The target was a DUF2262 domain-containing protein from Eubacteriales, possibly one domain of it. The site lay across several strands and adjoining loops, mixing hydrophobic and acidic side chains.

Target sequence: MYNFTLDQFIHKKVIEINDRYPLFIFEENVTLMIECSWRLRDNETIVVGCSEYNSKETHKKTHKKLLDLLKGQAIQHIECIPPVSDLLIHFSNGLYLELFSNSTEYESWTLADEKGFQLVSAPGGKVCFFE

The starting binder was a nanobody, numbered sequentially along its chain: QVQLVESGGGLVQAGGSLRLSCAASGITEIPDRTAWYRQDPGKQRALVARISSGGRVHYDDSVKGRFTISRDNAKNTVHLQMNSLKPEDTAVYYCNALDFSDSKGYWGQGTQVTVSS

The predicted pose of the binder on its target:
């Protein structure tokens, strides 16, 4: 469907998660900025929800849980999903991170590296590829 | 042809301030997402600050609270206000812009910032 590959990101490990948005930092300074709805799940259950992440009362606890579950975990599969650029990441511990592009006016997420690669879920779910 | 031109770099003492400007020419408005990157000798460019057309901003942790990115659509410019400068802020700073309508990206030529102790 899309004319780009994400295979270069397979095996990259989560180094850090900054608690704005959140912002994921992978090996080799690959970054994923999340500005949309999202969840972390296993095969049956939502394990971390963006609702609790975005709540003032539960944010700190939820961020710590997200970091504890994913720091050091490697990407096993990553896929940008047509037609509106949802994003799926399957991690080495069996968890799935799912991003849901949900804005008509704002970018939803950005995947970038140090070499000029940028993949952007632009307003309306259009996928923009830059290198 | 769109061109980005940076200005406002220079030599400044630690604790001082600089205001970088990026002007776009060859178009009627600066593209959708703009950013400032820095490059240290022998290293790849690293994101410093980013602003979307909708006004959302992101800062690298090392500059948060000290730098402010802003956009003036009427003047077709983007600025980076750099306060409380440190010697480790020394680098070449580049303006970047992304146009979502045609998926084209643009880079300026860079401006040197040097912070002396």
């Amino acid at each position: 469907m899309y004319n780009f590959t994400l295979d270069q990101f397979i095996h990259k490990k989560v180094i850090e998660i900054n608690d704005r948005y959140p912002l994921f930092i992978f090996e080799e300074n690959v970054t994923l900025m999340i500005e949309c709805s999202w969840r972390l799940r296993d095969n049956e259950t939502i394990v971390v929800g963006c609702s609790e992440y975005n709540s003032k009362e539960t944010h700190k606890k939820t961020h710590k849980k997200l970091l504890d579950l994913l720091k050091g975990q490697a990407i096993q599969h990553i896929e940008c999903i047509p037609p509106v650029s949802d994003l799926l990441i399957h991690f080495s511990n069996g968890l799935y991170l799912e991003l849901f592009s949900n804005s008509t006016e704002y970018e939803s997420w950005t995947l970038a590296d140090e070499k000029g690669f940028q993949l952007v879920s632009a307003p309306g779910g259009k996928v923009c590829f830059f290198e | 042809q769109v061109q980005l031109v940076e200005s406002g770099g220079g030599l400044v003492q630690a604790g001082g301030s600089l205001r970088l400007s990026c002007a776009a020419s060859g178009i009627t408005e600066i593209p959708d997402r703009t950013a400032w990157y820095r490059q240290d000798p022998g290293k790849q460019r690293a994101l410093v600050a980013r602003i979307s057309s909708g006004g959302r901003v992101h800062y690298d942790d090392s500059v948060k609270g000290r730098f402010t990115i802003s956009r003036d659509n009427a003047k077709n410019t983007v600025h980076l206000q750099m306060n409380s400068l440190k010697p480790e802020d020394t680098a070449v700073y580049y303006c970047n812009a992304l146009d979502f309508s045609d998926s084209k990206g643009y880079w300026g030529q860079g401006t040197q910032v040097t912070v002396s102790s």

All structures were computed, and so was every verdict on binding; nothing was measured.

Round 1 introduced G54->R + F100->Y + S103->E. In CDR2, G54 grazed target Y106; in CDR3, F100 lay against target E107, V120, A122, P123, C128 and F130, and S103 brushed C128 to F130. The variant was predicted to bind better and became the reference. R54 packed on target E35 and Y106, Y100 kept the old contacts while hydrogen bonding to E107, and E103 formed a salt bridge with K126. Any of these could have helped.

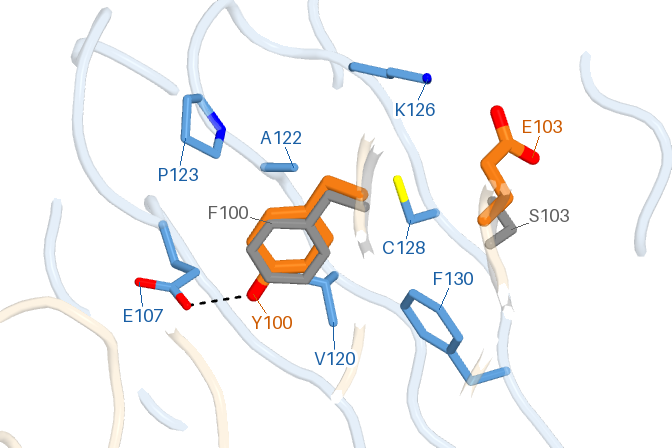
F100->Y + S103->E near target E107, P123, K126 and F130, with old side chains gray, new ones orange and target residues blue. Each close-up shows one of several predicted models, with close polar atoms joined by dashes; the description keeps to bonds found in a majority of the models.

Round 2 tried S52->N + E103->Q. S52, in CDR2, hydrogen bonded to target E35, and E103 paired with target K126. The result scored far below the reference. N52 kept its bond and pressed on target E107, while Q103 retained packing without the salt bridge. Binder R54 left E35, so a disturbed CDR2 may have contributed.

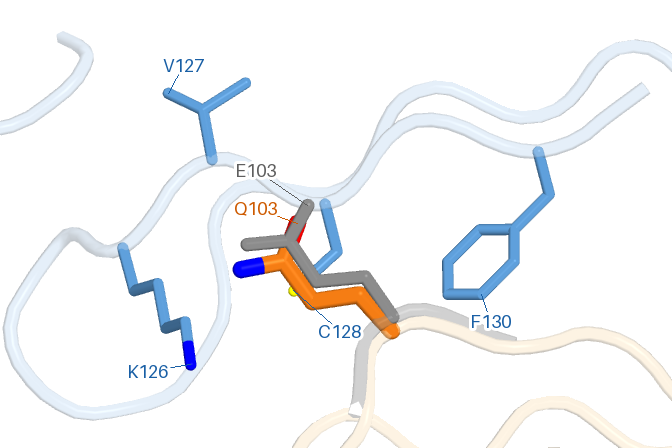
E103->Q beside target K126, V127, C128 and F130.

Round 3 combined S52->G + E103->M + G105->E, changing the same partners of target E35 and K126, plus a CDR3 glycine that skimmed target F130. Predicted binding was about unchanged. G52 lost the hydrogen bond, M103 packed on target K126 and C128, and the binder's new E105 rested on F130. Neither the serine's bond nor the K126 salt bridge appeared essential.

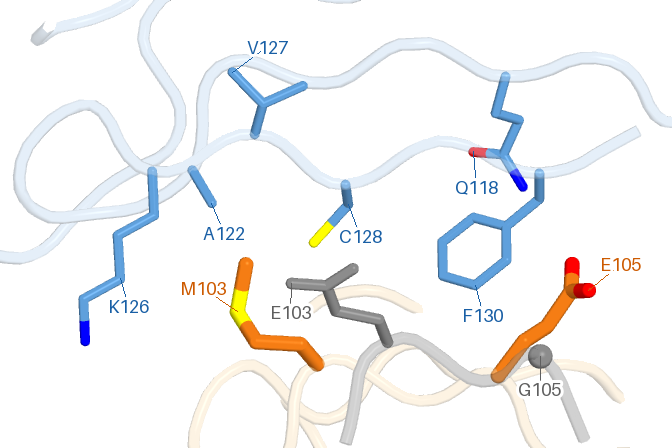
E103->M + G105->E near target K126, C128 and F130.

In round 4 the mutations were R33->T + S53->R. R33, in CDR1, touched target T110 and hydrogen bonded to Q118; S53, in CDR2, hydrogen bonded to target E107. This was a poorer predicted binder. The pose shifted, T33 bonded to E107, and R53 found no stable partner. Losing the serine's hold may have let the nanobody slide.

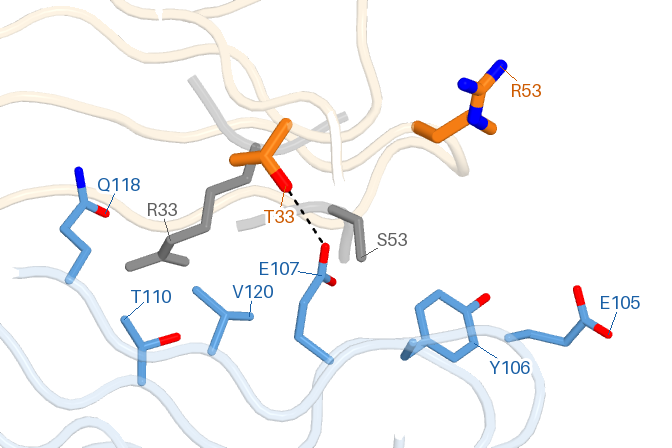
R33->T + S53->R near target E107, T110 and Q118.

Round 5 made R54->L + Y100->N, replacing the arginine on target E35 and Y106 and the ring on the patch around target P123. The calculation strongly disfavored it. The nanobody adopted a different pose, with L54 on target E105 and N100 only grazing the patch. A small polar side chain probably could not cover that hydrophobic surface, though the lost positive charge could also have mattered.

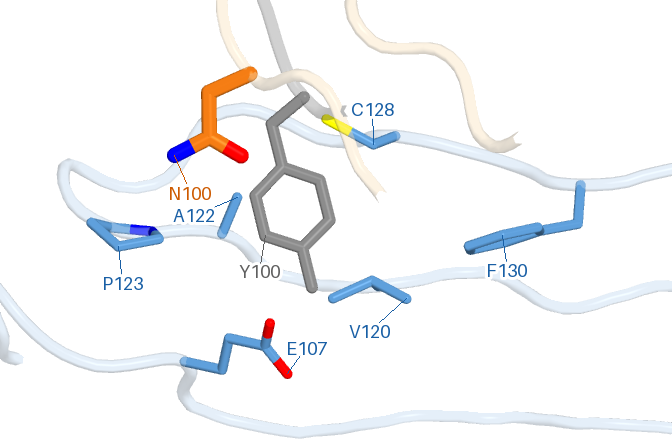
Y100->N against target V120, A122, P123, C128 and F130.

Round 6 tested R56->Y + E103->V. R56, in CDR2, lay across target Y21, M33 and E35, and E103 contacted target K126 and C128. The variant scored level with the reference. Y56 covered the same residues, and V103 packed on C128 and F130, suggesting that packing could stand in for charge at both positions.

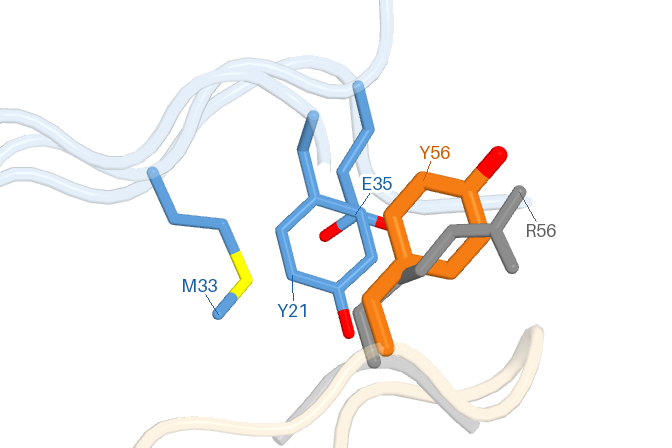
R56->Y beside target Y21, M33 and E35.

Round 7 paired N96->T with E103->W in CDR3, where N96 made slight contact with target Q118 and E103 met target K126 and C128. It was predicted to bind far worse. T96 had no lasting contact, and W103 spread over target K126 to C128. Binder L98 came off Q118, hinting that the bulky ring or the threonine had unsettled the loop.

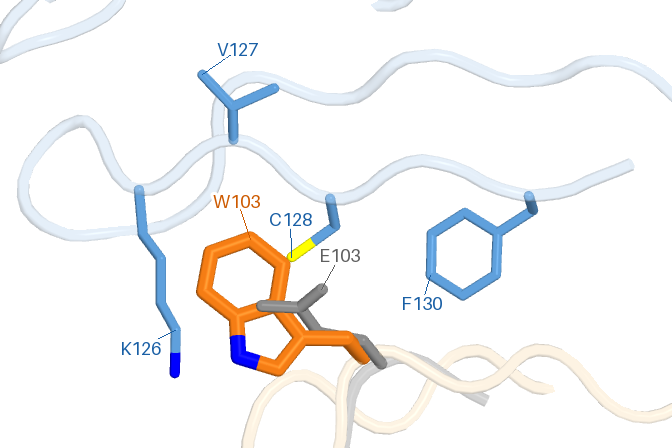
E103->W beside target K126, V127, C128 and F130.

R33->Y + S53->T followed in round 8, at the arginine touching target T110 and Q118 and the serine bonded to target E107. The calculation showed no real preference. Y33 packed on E107, T110 and V120 and hydrogen bonded to T110. T53 preserved the bonds to E107, as its hydroxyl would allow, and touched target Y106. The added packing may have been offset by binder R54 leaving target E35.

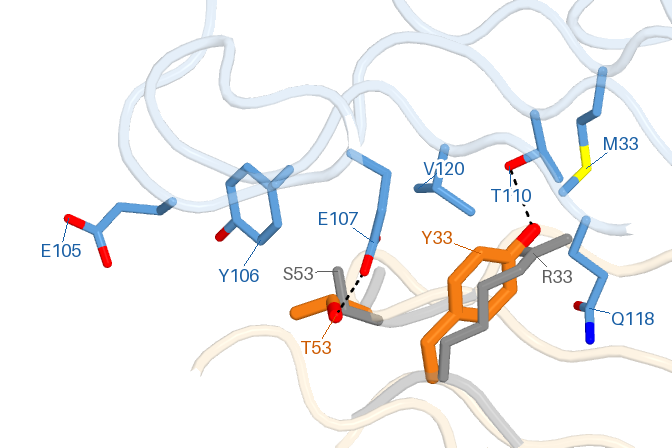
R33->Y + S53->T near target Y106, E107, T110 and V120.

Round 9 brought S53->R + G105->K, at the serine holding target E107 and the glycine skimming target F130. This variant scored above the reference and replaced it. R53 hydrogen bonded to the backbone of target E105, kept a backbone bond with E107, and packed on E107 and P123. K105 reached target F130, E131 and the G116 backbone. Both long, positive side chains plausibly suited their acidic surroundings. R53 had found no partner in round 4, so its fit seemed to depend on context, perhaps on keeping binder R33.

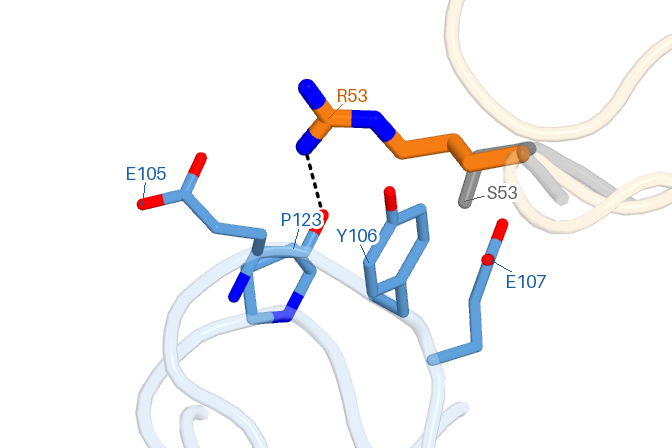
S53->R among target E105, Y106, E107 and P123.

Round 10 examined R54->Y + K104->W. R54 by then formed a salt bridge with target E35 and packed on Y106, while K104, in CDR3, hardly reached target F130. The variant was a much poorer predicted binder. Y54 lay on target E105 instead, W104 gained nothing, and binder R33 and S52 lost their links to E35. Removing R54 may have reorganized the pairing around that glutamate.

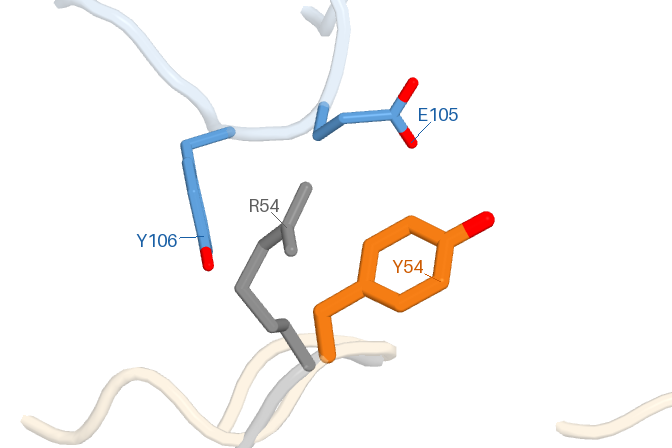
R54->Y near target E105 and Y106, with the old binder laid onto the new pose.

Round 11 applied R56->F + E103->V. R56 still covered target Y21, M33 and E35, and E103 now touched only target C128. Predicted binding held roughly steady. F56 kept the arginine's contacts and V103 added target F130, again suggesting that neither charge was needed.

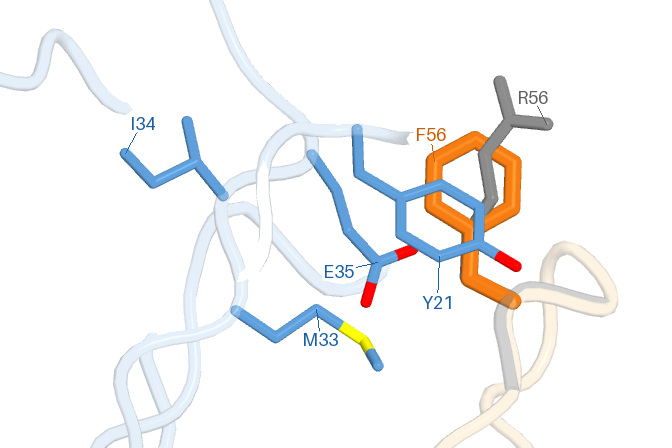
R56->F beside target Y21, M33, I34 and E35.

Round 12 joined R56->Y with V57->I, changing the arginine over target Y21, M33 and E35 and its neighbor, whose backbone hydrogen bonded to Y21. The calculation favored the pair, which became the reference. Y56 and I57 kept those contacts, binder R54 gained a bond to the E35 backbone, and binder E29 came near the like-charged target E105. The largely unchanged contacts did not clearly explain the gain, and neither mutation was tested alone.

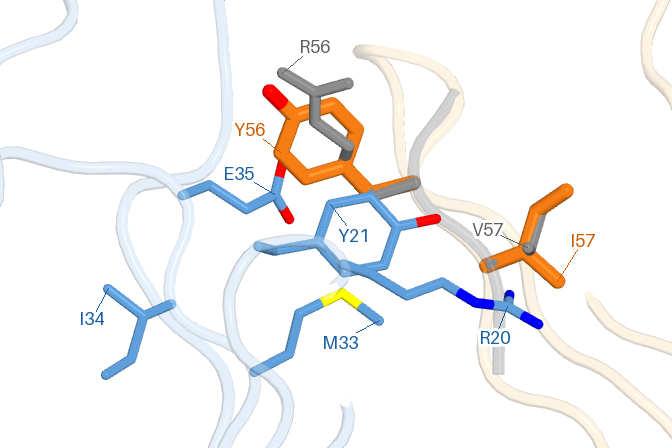
R56->Y + V57->I near target R20, Y21, M33 and E35.

Round 13 comprised R33->V + S52->T + H58->L. R33 paired with target E35 and bonded to T110, S52 bonded to E35, and H58, in CDR2, rested on target L23 and T31. It scored about even with the reference. V33 made no consistent contact, T52 kept its bond and packed on E35, and L58 retained only T31. New contacts from binder E103 to target K126 and F129 may have compensated.

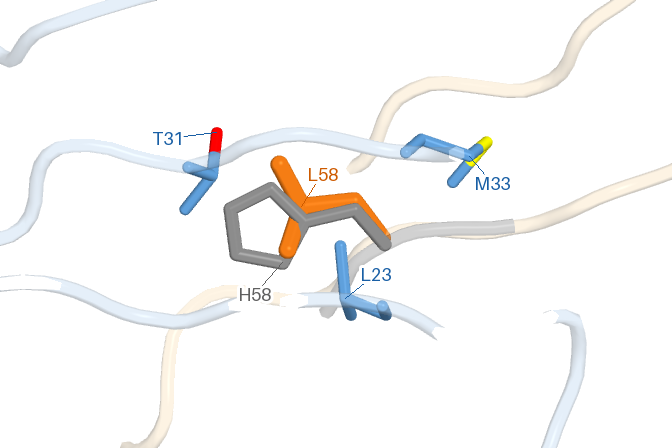
H58->L beside target L23, T31 and M33.

Round 14 made R53->D + Y100->K + K104->T. R53 held target E105, E107 and P123, Y100 filled the hydrophobic patch, and K104 brushed target F130. The variant scored far below the reference. No reliable pose emerged, so its contacts could not be read. An aspartate facing glutamates and a lysine replacing the ring were both plausible liabilities.

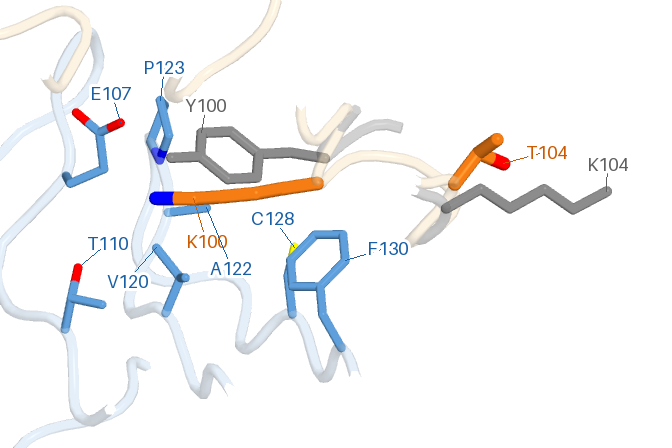
Y100->K + K104->T near target E107, P123, C128 and F130, with the variant laid onto the earlier design's pose.

Round 15 altered CDR2 with R50->K + R53->Q + R54->S. R50 lightly touched target T31, A112 and Q118, while R53 and R54 engaged target E35 and E105 to E107. It was predicted to bind worse. The pose shifted and K50 formed salt bridges with E35 and E107, but Q53 lost steady contact and S54 merely grazed E105. The lysine apparently could not make up for the lost arginines.

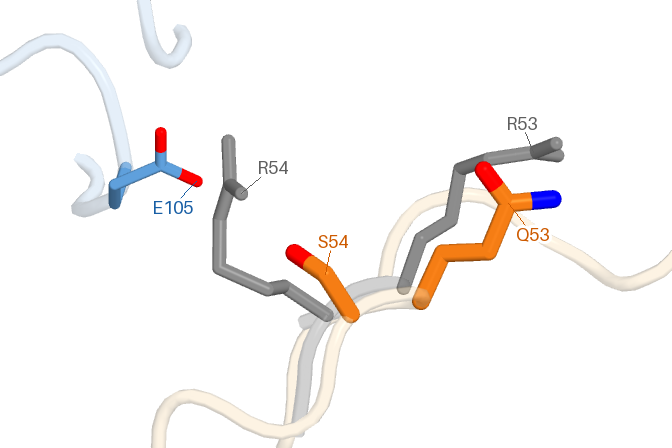
R53->Q + R54->S near target E105, with the old binder laid onto the new pose.

Round 16 tried R50->Y + Y56->V + E103->W. R50 skirted target T31, A112 and Q118, Y56 covered target Y21, M33 and E35, and E103 touched target C128. The calculation heavily disfavored the combination. It could not be placed with confidence, leaving the cause uncertain, though W103 had also accompanied the large drop in round 7.

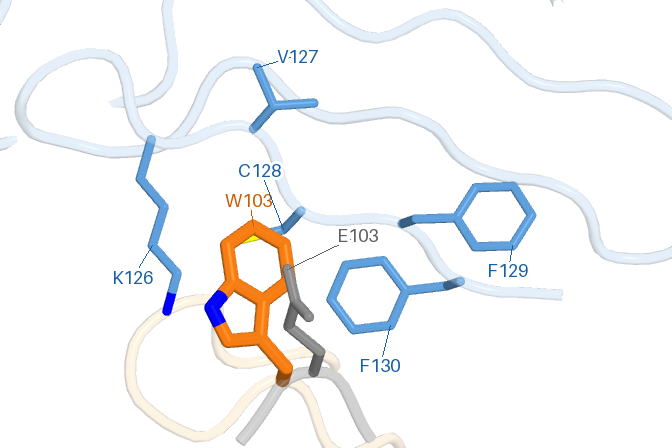
E103->W near target K126, C128 and F130, with the variant laid onto the earlier design's pose.

The best design was the round 12 reference, carrying S53->R + G54->R + R56->Y + V57->I + F100->Y + S103->E + G105->K. It was predicted to bind far better than the start, with a confidently modelled interface.

Final sequence: QVQLVESGGGLVQAGGSLRLSCAASGITEIPDRTAWYRQDPGKQRALVARISRRGYIHYDDSVKGRFTISRDNAKNTVHLQMNSLKPEDTAVYYCNALDYSDEKKYWGQGTQVTVSS

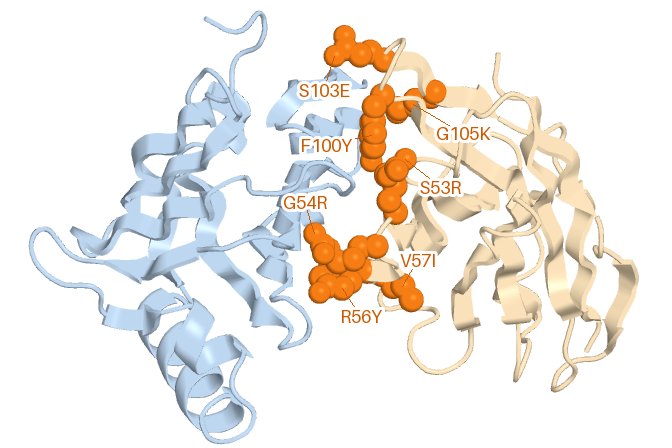
The final complex, with the target pale blue, the binder pale orange and side chains that differ from the start as orange spheres.

Overall, the predictions favored an aromatic ring at binder position 100, covering target V120, A122, P123, C128 and F130, with tyrosine also bonding to E107. They favored arginines at binder 53 and 54, facing target E35 and the acidic E105 to E107 loop, and lysine at binder 105, near target F130 and E131. Binder 56 suited a large side chain over target Y21 and M33, whether arginine, phenylalanine or tyrosine, with the best result coming from tyrosine beside I57. Binder 33, 52 and 103 accepted several substitutions, and the salt bridge to target K126 appeared dispensable.

The predictions argued against losing the ring at binder 100, replacing R54, or placing tryptophan at 103, and more tentatively against asparagine at 52, aspartate at 53 or valine at 56. Because mutations always came in combination, each of these preferences remained an inference.